# A nanobody against a Caudoviricetes DNA binding protein

The nanobody covers a mostly helical surface of a DNA binding protein from an unclassified Caudoviricetes virus. Acidic side chains are spread across this surface, along with a hydrophobic patch and a few arginines. All structures and binding effects described here are computed, not measured, and may be mistaken.

Target sequence, possibly one domain of the protein: MSEQTPYPQNRRLADARDDILTVHEFLDWCESQDIVLATPDDRDRLVKISEDTVTLVERSFGIDSAAVEAERRAMLESLRRPA

Starting nanobody: DVQLQASGGGSVQAGGSLRLSCVASQNIFSFRIMGWYRQVPGSQRERVALIAYGSAKYAGSVEGRFTISRDNAKNSIYLQMNNLKPEDSAVYYCRAKGYGTYWGQGTQVTVSS

Modelled complex:
Amino acid sequence: MSEQTPYPQNRRLADARDDILTVHEFLDWCESQDIVLATPDDRDRLVKISEDTVTLVERSFGIDSAAVEAERRAMLESLRRPA
Amino acid sequence: DVQLQASGGGSVQAGGSLRLSCVASQNIFSFRIMGWYRQVPGSQRERVALIAYGSAKYAGSVEGRFTISRDNAKNSIYLQMNNLKPEDSAVYYCRAKGYGTYWGQGTQVTVSS
Repeated sequence: MSEQTPYPQNRRLADARDDILTVHEFLDWCESQDIVLATPDDRDRLVKISEDTVTLVERSFGIDSAAVEAERRAMLESLRRPA
Repeated sequence: DVQLQASGGGSVQAGGSLRLSCVASQNIFSFRIMGWYRQVPGSQRERVALIAYGSAKYAGSVEGRFTISRDNAKNSIYLQMNNLKPEDSAVYYCRAKGYGTYWGQGTQVTVSS
């Protein structure tokens, strides 16, 4: 028997919070140095990533940003509507 | 596109208090990381405070004196600055990180001894 906690994506965020913020500090430093994230295209030329860095970092920690948004919306709705 | 408008700066004597406000042009519900930075002419911007993922973090020089807060209903974040010191004098900028990175225009804080 497994018990699913409400809002598991937000729990993963909370558990990884300090590590996620540390990665963002590094990325902010990169930006200040004109260092960007890029991937090669079909011709092996480097192209700046189009993905938002918040989404990218969350994904690297196994967190689905869209699911986080859905859970946060559900949390807010539950506060306005007592069960 | 998100626009951030910072306000609430001004001149105070050392030991005084100010409250900065940053109002977003859109709903801030989706911003994971919001914060305040400051800059003295000739120096790089430094992080003062951030509110992210359910917690707040502060630069050591302001910890215990400054409080960041977030009000999603007013699309705003705030910086309560108590026991101000002359070294807190700077232009203060708010920043939001979510689907993009956005900076507000600065608001001047001047603390005289």

Residues are numbered sequentially along each chain, not by an antibody scheme. At the start, the binder's CDR1 lies against the target's Glu58, Glu69 and Arg72, its CDR2 covers the patch around Leu13, Ile20 and Leu21, and its CDR3 reaches His24, Asp28 and Asp52. Each round makes substitutions in the parent sequence, the best design so far, and is compared with it.

## CDR3 beside Asp52 and Asp28

Round 1 makes G100F in CDR3, and computed binding goes down sharply. The backbone of Gly100 hydrogen-bonds to the target's Asp52, whereas phenylalanine finds no lasting contact. The binder's Ser30 and Leu50 also lose their contacts. The loop may need glycine's small size or flexibility to bring its backbone to the carboxylate.

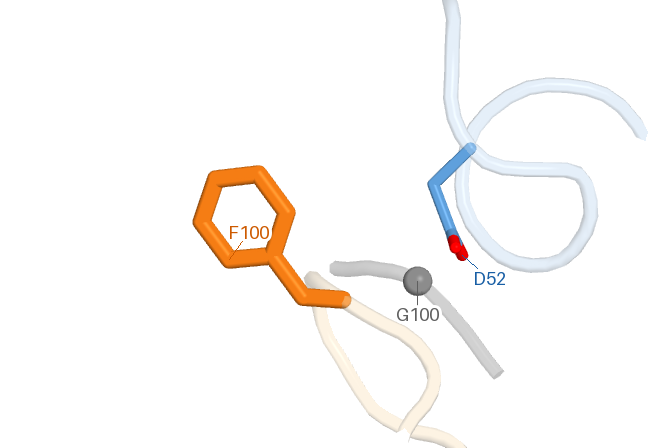
G100F near the target's Asp52, with the old side chain gray, the new one orange and target residues blue. Dashes in these pictures mark polar contacts in a single prediction; only those that persist from model to model count as bonds in the text.

With K97R, also in CDR3, round 2 ranks about level with the parent sequence. Arginine keeps lysine's salt bridge to the target's Asp28 and hydrogen bond to His24, and trades packing on Val54 for packing on His24 and a hydrogen bond to Thr53. Either long cation appears to suit the site, and the parent sequence is retained.

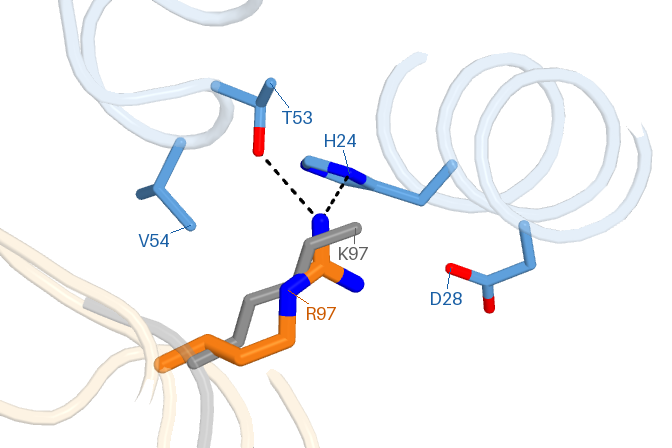
K97R with the target's His24, Asp28, Thr53 and Val54.

## The Glu58 and Glu69 face and its borders

Round 3 combines R32D+Y99H, and the modelled interaction gets weaker. In CDR1, Arg32 forms salt bridges with the target's Glu58 and Glu69, hydrogen-bonds to the Ser65 backbone and packs on Val54 and Val68, though it lies near the like charge of Arg72. Aspartate pairs with Arg72 but gives up both glutamate bridges and puts a negative charge beside Glu58. In CDR3, His99 gains a hydrogen bond to the target's Asp52. The charge reversal is the likelier cause, although this round cannot separate the two.

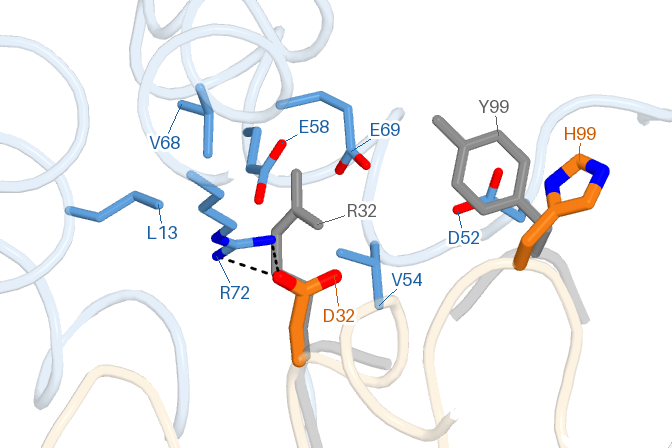
R32D+Y99H among the target's Asp52, Val54, Glu58, Glu69 and Arg72.

R32I+G100R, in round 4, ranks far lower. No reliable pose emerges, so the new contacts cannot be read. The pair alters both the binder's link to the target glutamates and the glycine that meets Asp52.

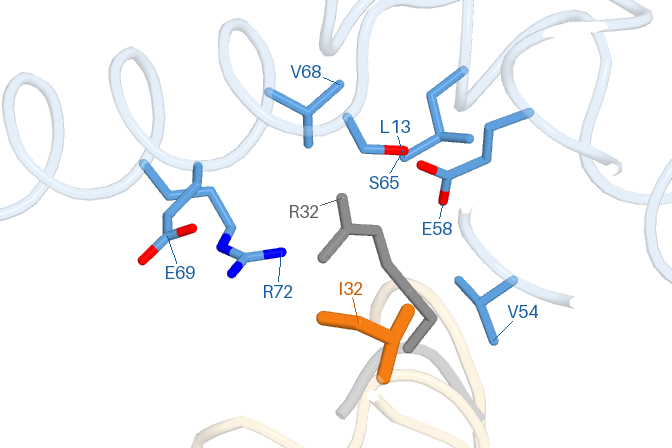
R32I with the target's Val54, Glu58, Val68, Glu69 and Arg72.

Round 5 tests Y99H alone and leaves computed binding essentially unchanged. Tyr99 only grazes the target's Asp52 and Glu69, and histidine only grazes Asp52. This points to R32D as the cost in round 3. The binder's Ser30 loses its hydrogen bond to the target's Glu69 here too, so that bond seems dispensable.

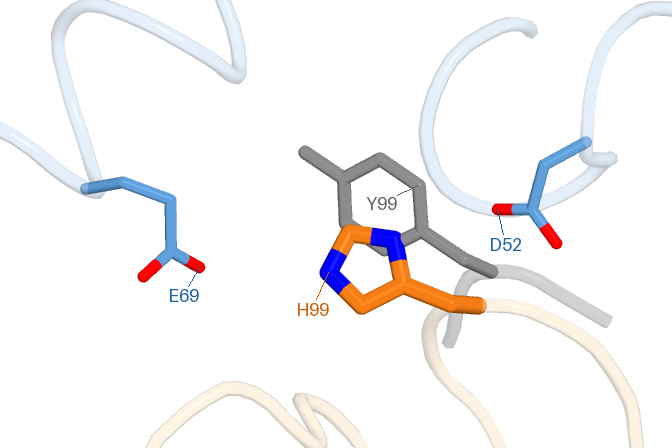
Y99H beside the target's Asp52 and Glu69.

## CDR2 and CDR3 along the target helices

In round 6, Y53F weakens the modelled interaction. Tyr53 in CDR2 packs on the target's Leu13, Arg17, Ile20 and Leu21, and hydrogen-bonds to Arg17 through its backbone and also to Glu58. Phenylalanine keeps only the Leu13 packing, while the binder's Ser55 picks up a hydrogen bond to Arg17. Losing the hydroxyl appears to shift how the whole residue sits.

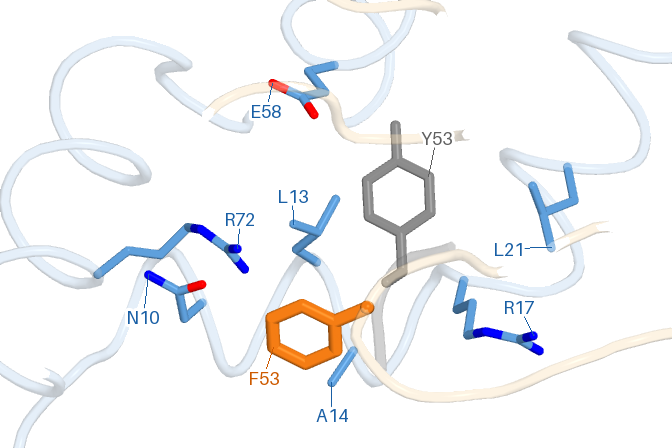
Y53F with the target's Leu13, Arg17, Leu21 and Glu58.

Round 7 pairs S55G+Y99W and ranks about the same as the parent sequence. Glycine in CDR2 gives up most of serine's packing on the target's Arg17, while the backbone of Trp99 gains a hydrogen bond to Asp52. The effects may be small or may cancel, and neither substitution is kept.

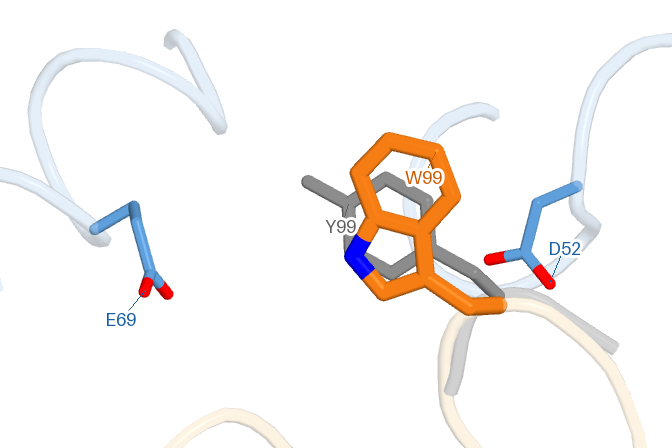
Y99W near the target's Asp52 and Glu69.

K97T in round 8 makes no real difference to computed binding. Threonine loses lysine's bonds to the target's His24 and Asp28, and packs on Asp52 and Val54. The binder's framework Arg47 now forms a salt bridge with Asp28, which may explain why the charge at position 97 can be spared.

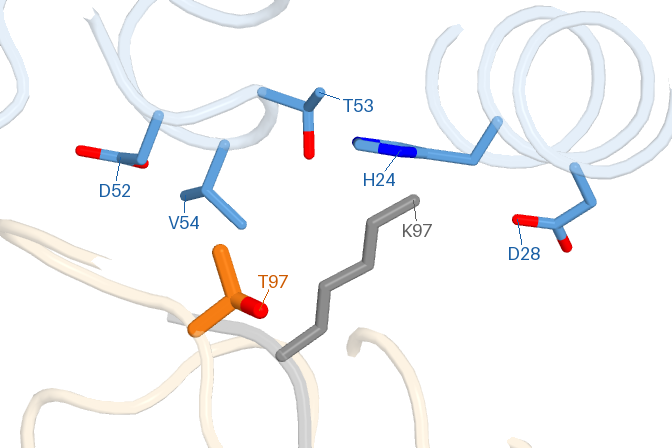
K97T with the target's His24, Asp28, Asp52 and Val54.

Round 9 introduces R32N+G98S, and the modelled interaction gets much weaker. The complex has no dependable pose. Asparagine lacks the reach and charge that Arg32 brings to the target glutamates, while Gly98 in CDR3 only brushes the target's Asp52 and Val54. Losing the arginine is a plausible cause, but serine's share is unknown.

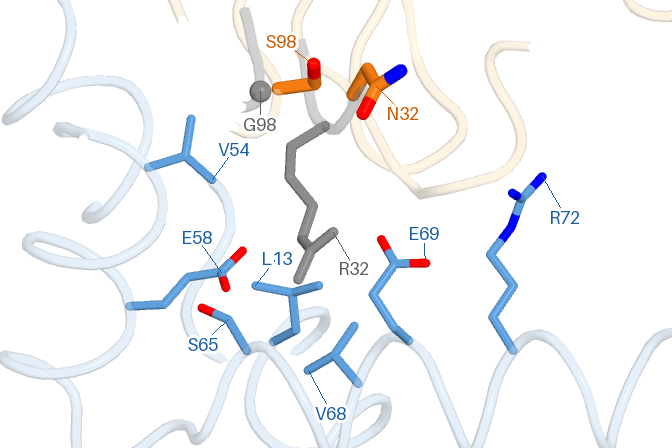
R32N+G98S, shown with the target's Val54, Glu58, Glu69 and Arg72.

G100R by itself, in round 10, ranks lower. As with phenylalanine, the backbone bond to the target's Asp52 disappears and nothing steady replaces it, even though arginine carries the complementary charge. The drop is smaller than in round 4, suggesting that R32I adds a cost of its own there.

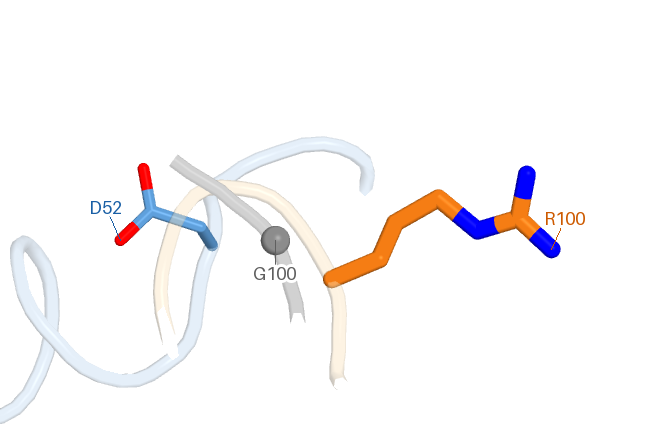
G100R near the target's Asp52.

## The Leu13 patch and the CDR1 edge

With S30I+Y53K in round 11, the modelled interaction holds roughly steady. Ile30 cannot make serine's hydrogen bond to the target's Glu69. Lys53 loses tyrosine's packing and its Glu58 bond but keeps the backbone bond to Arg17, which Phe53 loses. Elsewhere, the binder's Tyr37, Gln44 and Leu50 gain packing on the target's Asp28, Ser32 and His24, respectively. The retained backbone bond or these gains may compensate, so an aromatic ring is not strictly required at position 53.

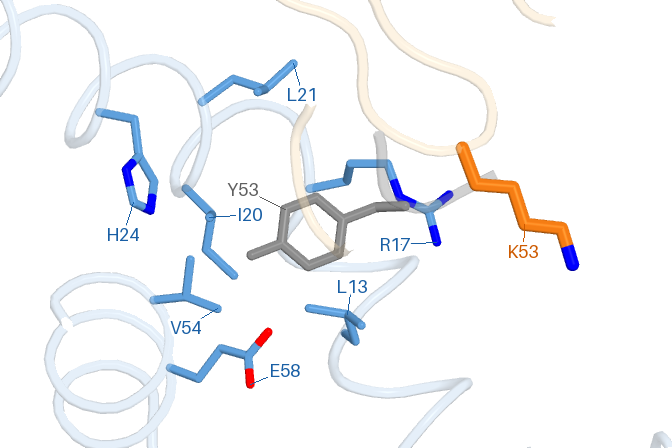
Y53K with the target's Leu13, Arg17, Ile20, Leu21 and Glu58.

Round 12 brings Y53F+G100H, and computed binding falls steeply. There is no trustworthy pose to inspect. The result fits the earlier costs of Y53F and of replacing Gly100, though histidine at position 100 is not tested alone.

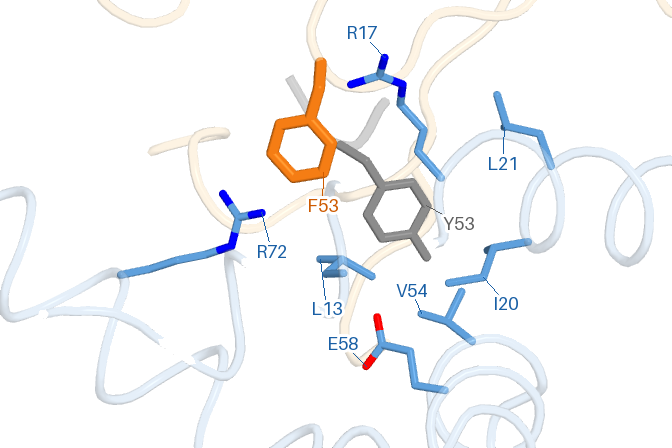
Y53F with the target's Leu13, Arg17, Ile20, Leu21 and Glu58.

R32N+Y53W, in round 13, ranks far below the parent sequence. Again the placement is too uncertain to assign contacts. Both replaced residues bond to the target's Glu58, so losing them together may loosen CDR1 and CDR2 at once.

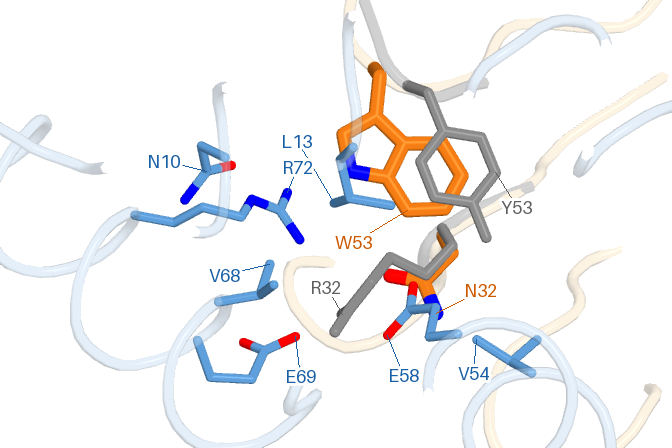
R32N+Y53W laid onto the parent sequence's pose, with the target's Leu13, Val54, Glu58 and Glu69.

Round 14 makes F29H+G100D, which greatly weakens the modelled interaction. Phe29 in CDR1 packs on the target's Arg72 and Arg73, with a backbone hydrogen bond to Arg72. Histidine exchanges all of this for a hydrogen bond to Glu69. Asp100 loses the bond to the target's Asp52, whose charge it shares. Either substitution could contribute.

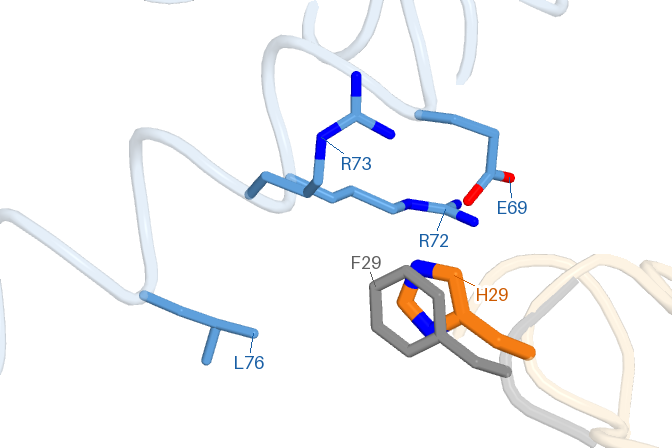
F29H with the target's Glu69, Arg72, Arg73 and Leu76.

## CDR3 around Val54 and the Glu25 side

For G98K+Y99K in round 15, computed binding goes down. Lys98 only skims the target's Asp52 and Val54, and Lys99 packs on Asp52 without forming a salt bridge. The binder's Arg32 also loses its bond to the target's Ser65 backbone. Adding positive charge near an acidic surface appears not to be enough.

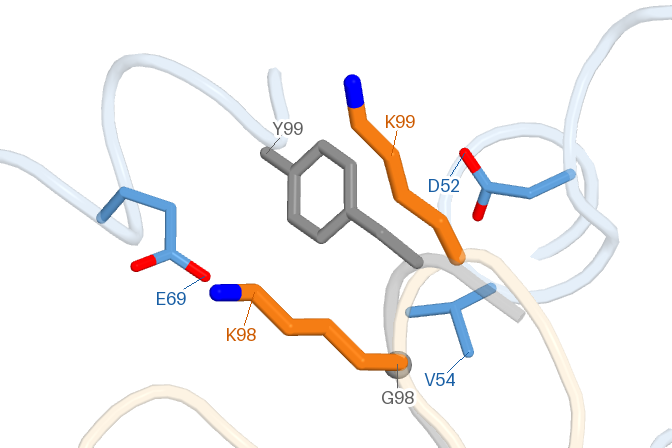
G98K+Y99K beside the target's Asp52, Val54 and Glu69.

Round 16 joins K97R+G98M and ranks higher. Arg97 keeps the salt bridge to the target's Asp28 and the packing on Val54, and hydrogen-bonds to Thr53 instead of His24. Met98 packs on Val54, which glycine hardly reaches, and the binder's Tyr99 gains packing on the target's Thr55. Since K97R alone is neutral, the gain probably comes from methionine's flexible, nonpolar side chain, by itself or together with the arginine. This design becomes the parent sequence.

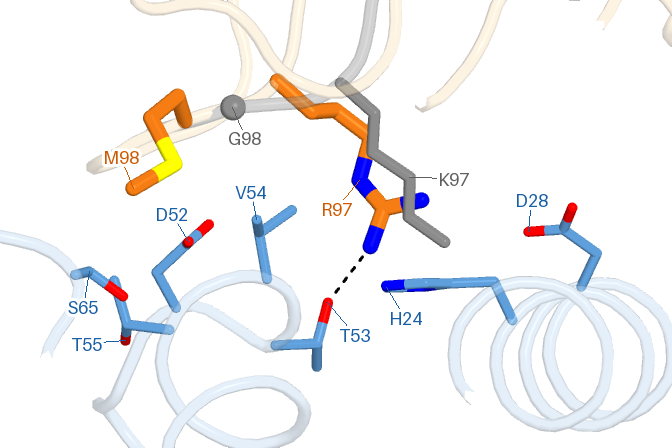
K97R+G98M with the target's His24, Asp28, Thr53, Val54 and Thr55.

Round 17 adds T101D in CDR3, and computed binding goes up. Thr101 has no stable target contact, and aspartate only brings a like charge near the target's Glu31. The binder's Arg97 also loses its contacts with the target's Thr53 and Val54. The contacts do not explain the gain, but the substitution is carried forward.

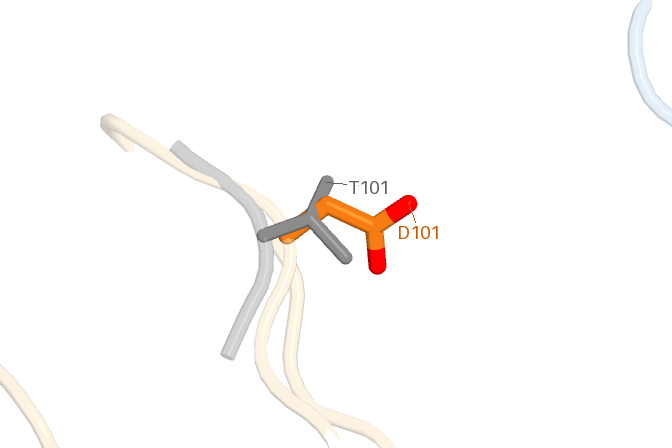
T101D, with no target residue close enough to be drawn.

In round 18, L50H+Y99S makes the modelled interaction stronger. Leu50 in CDR2 has no steady contact in this parent sequence, whereas histidine hydrogen-bonds to the target's Glu25. Tyr99 has a backbone bond to the target's Asp52 and packs on Thr55 and Glu69. Serine instead bonds to Glu69 through both backbone and side chain. The binder's Phe29 also gains a backbone bond to the target's Arg72 and packing on Met75. Both new residues offer hydrogen-bond donors to carboxylates, but their shares cannot be separated. Both are kept.

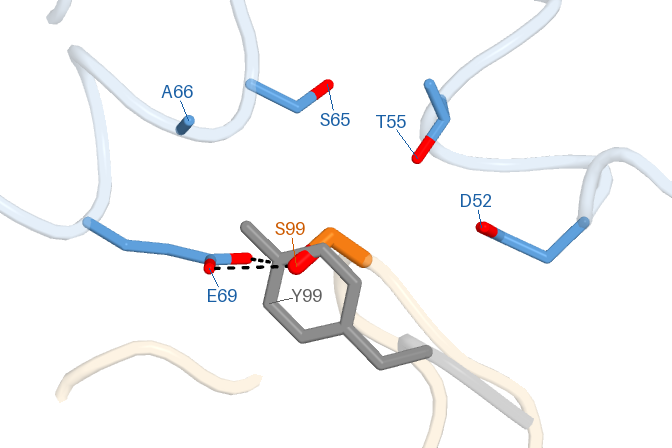
Y99S with the target's Asp52, Thr55, Ser65 and Glu69.

## The whole interface

The best design carries L50H+K97R+G98M+Y99S+T101D. It ranks far higher than the start, and its interface is predicted with confidence.

Final nanobody: DVQLQASGGGSVQAGGSLRLSCVASQNIFSFRIMGWYRQVPGSQRERVAHIAYGSAKYAGSVEGRFTISRDNAKNSIYLQMNNLKPEDSAVYYCRARMSGDYWGQGTQVTVSS

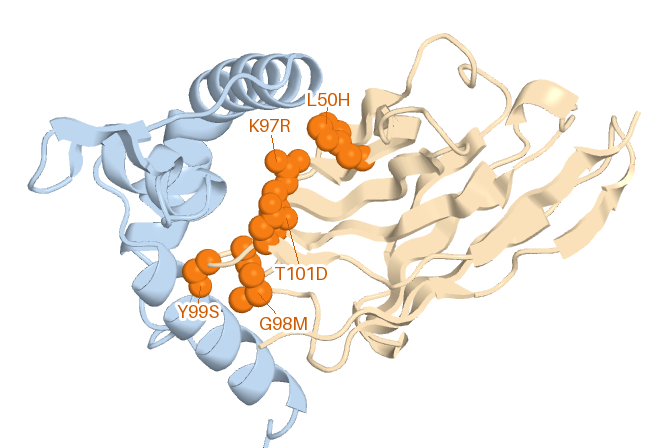
The final complex, with the target pale blue, the binder pale orange and side chains that differ from the start as orange spheres.

The predictions favor a binder that meets the target's carboxylates with well-placed cations and hydrogen-bond donors. Arg32 bridges the target's Glu58 and Glu69, and every variant lacking it ranks lower, although it is never changed alone. Gly100 presents its backbone to the target's Asp52, and aromatic and charged replacements fare poorly. Tyr53 covers the target's Leu13, Ile20 and Leu21 while bonding to Arg17 and Glu58. Phenylalanine there ranks lower, whereas lysine is tolerated alongside S30I. Phe29 supplies aromatic packing on the target's Arg72, Met75 and Leu76.

Around this core, the binder's Arg47, Lys57, Arg95 and Arg97 pair with the target's Glu25, Asp28 and Glu31, though position 97 also accepts threonine. The models favor the donors His50 and Ser99 as a pair, Asp101 for reasons that remain unclear, and methionine at 98, which in the final complex packs on the target's Glu69 rather than Val54. They argue against removing the long cation at 32, giving position 100 a side chain, or adding lysines to CDR3 simply because the target is acidic.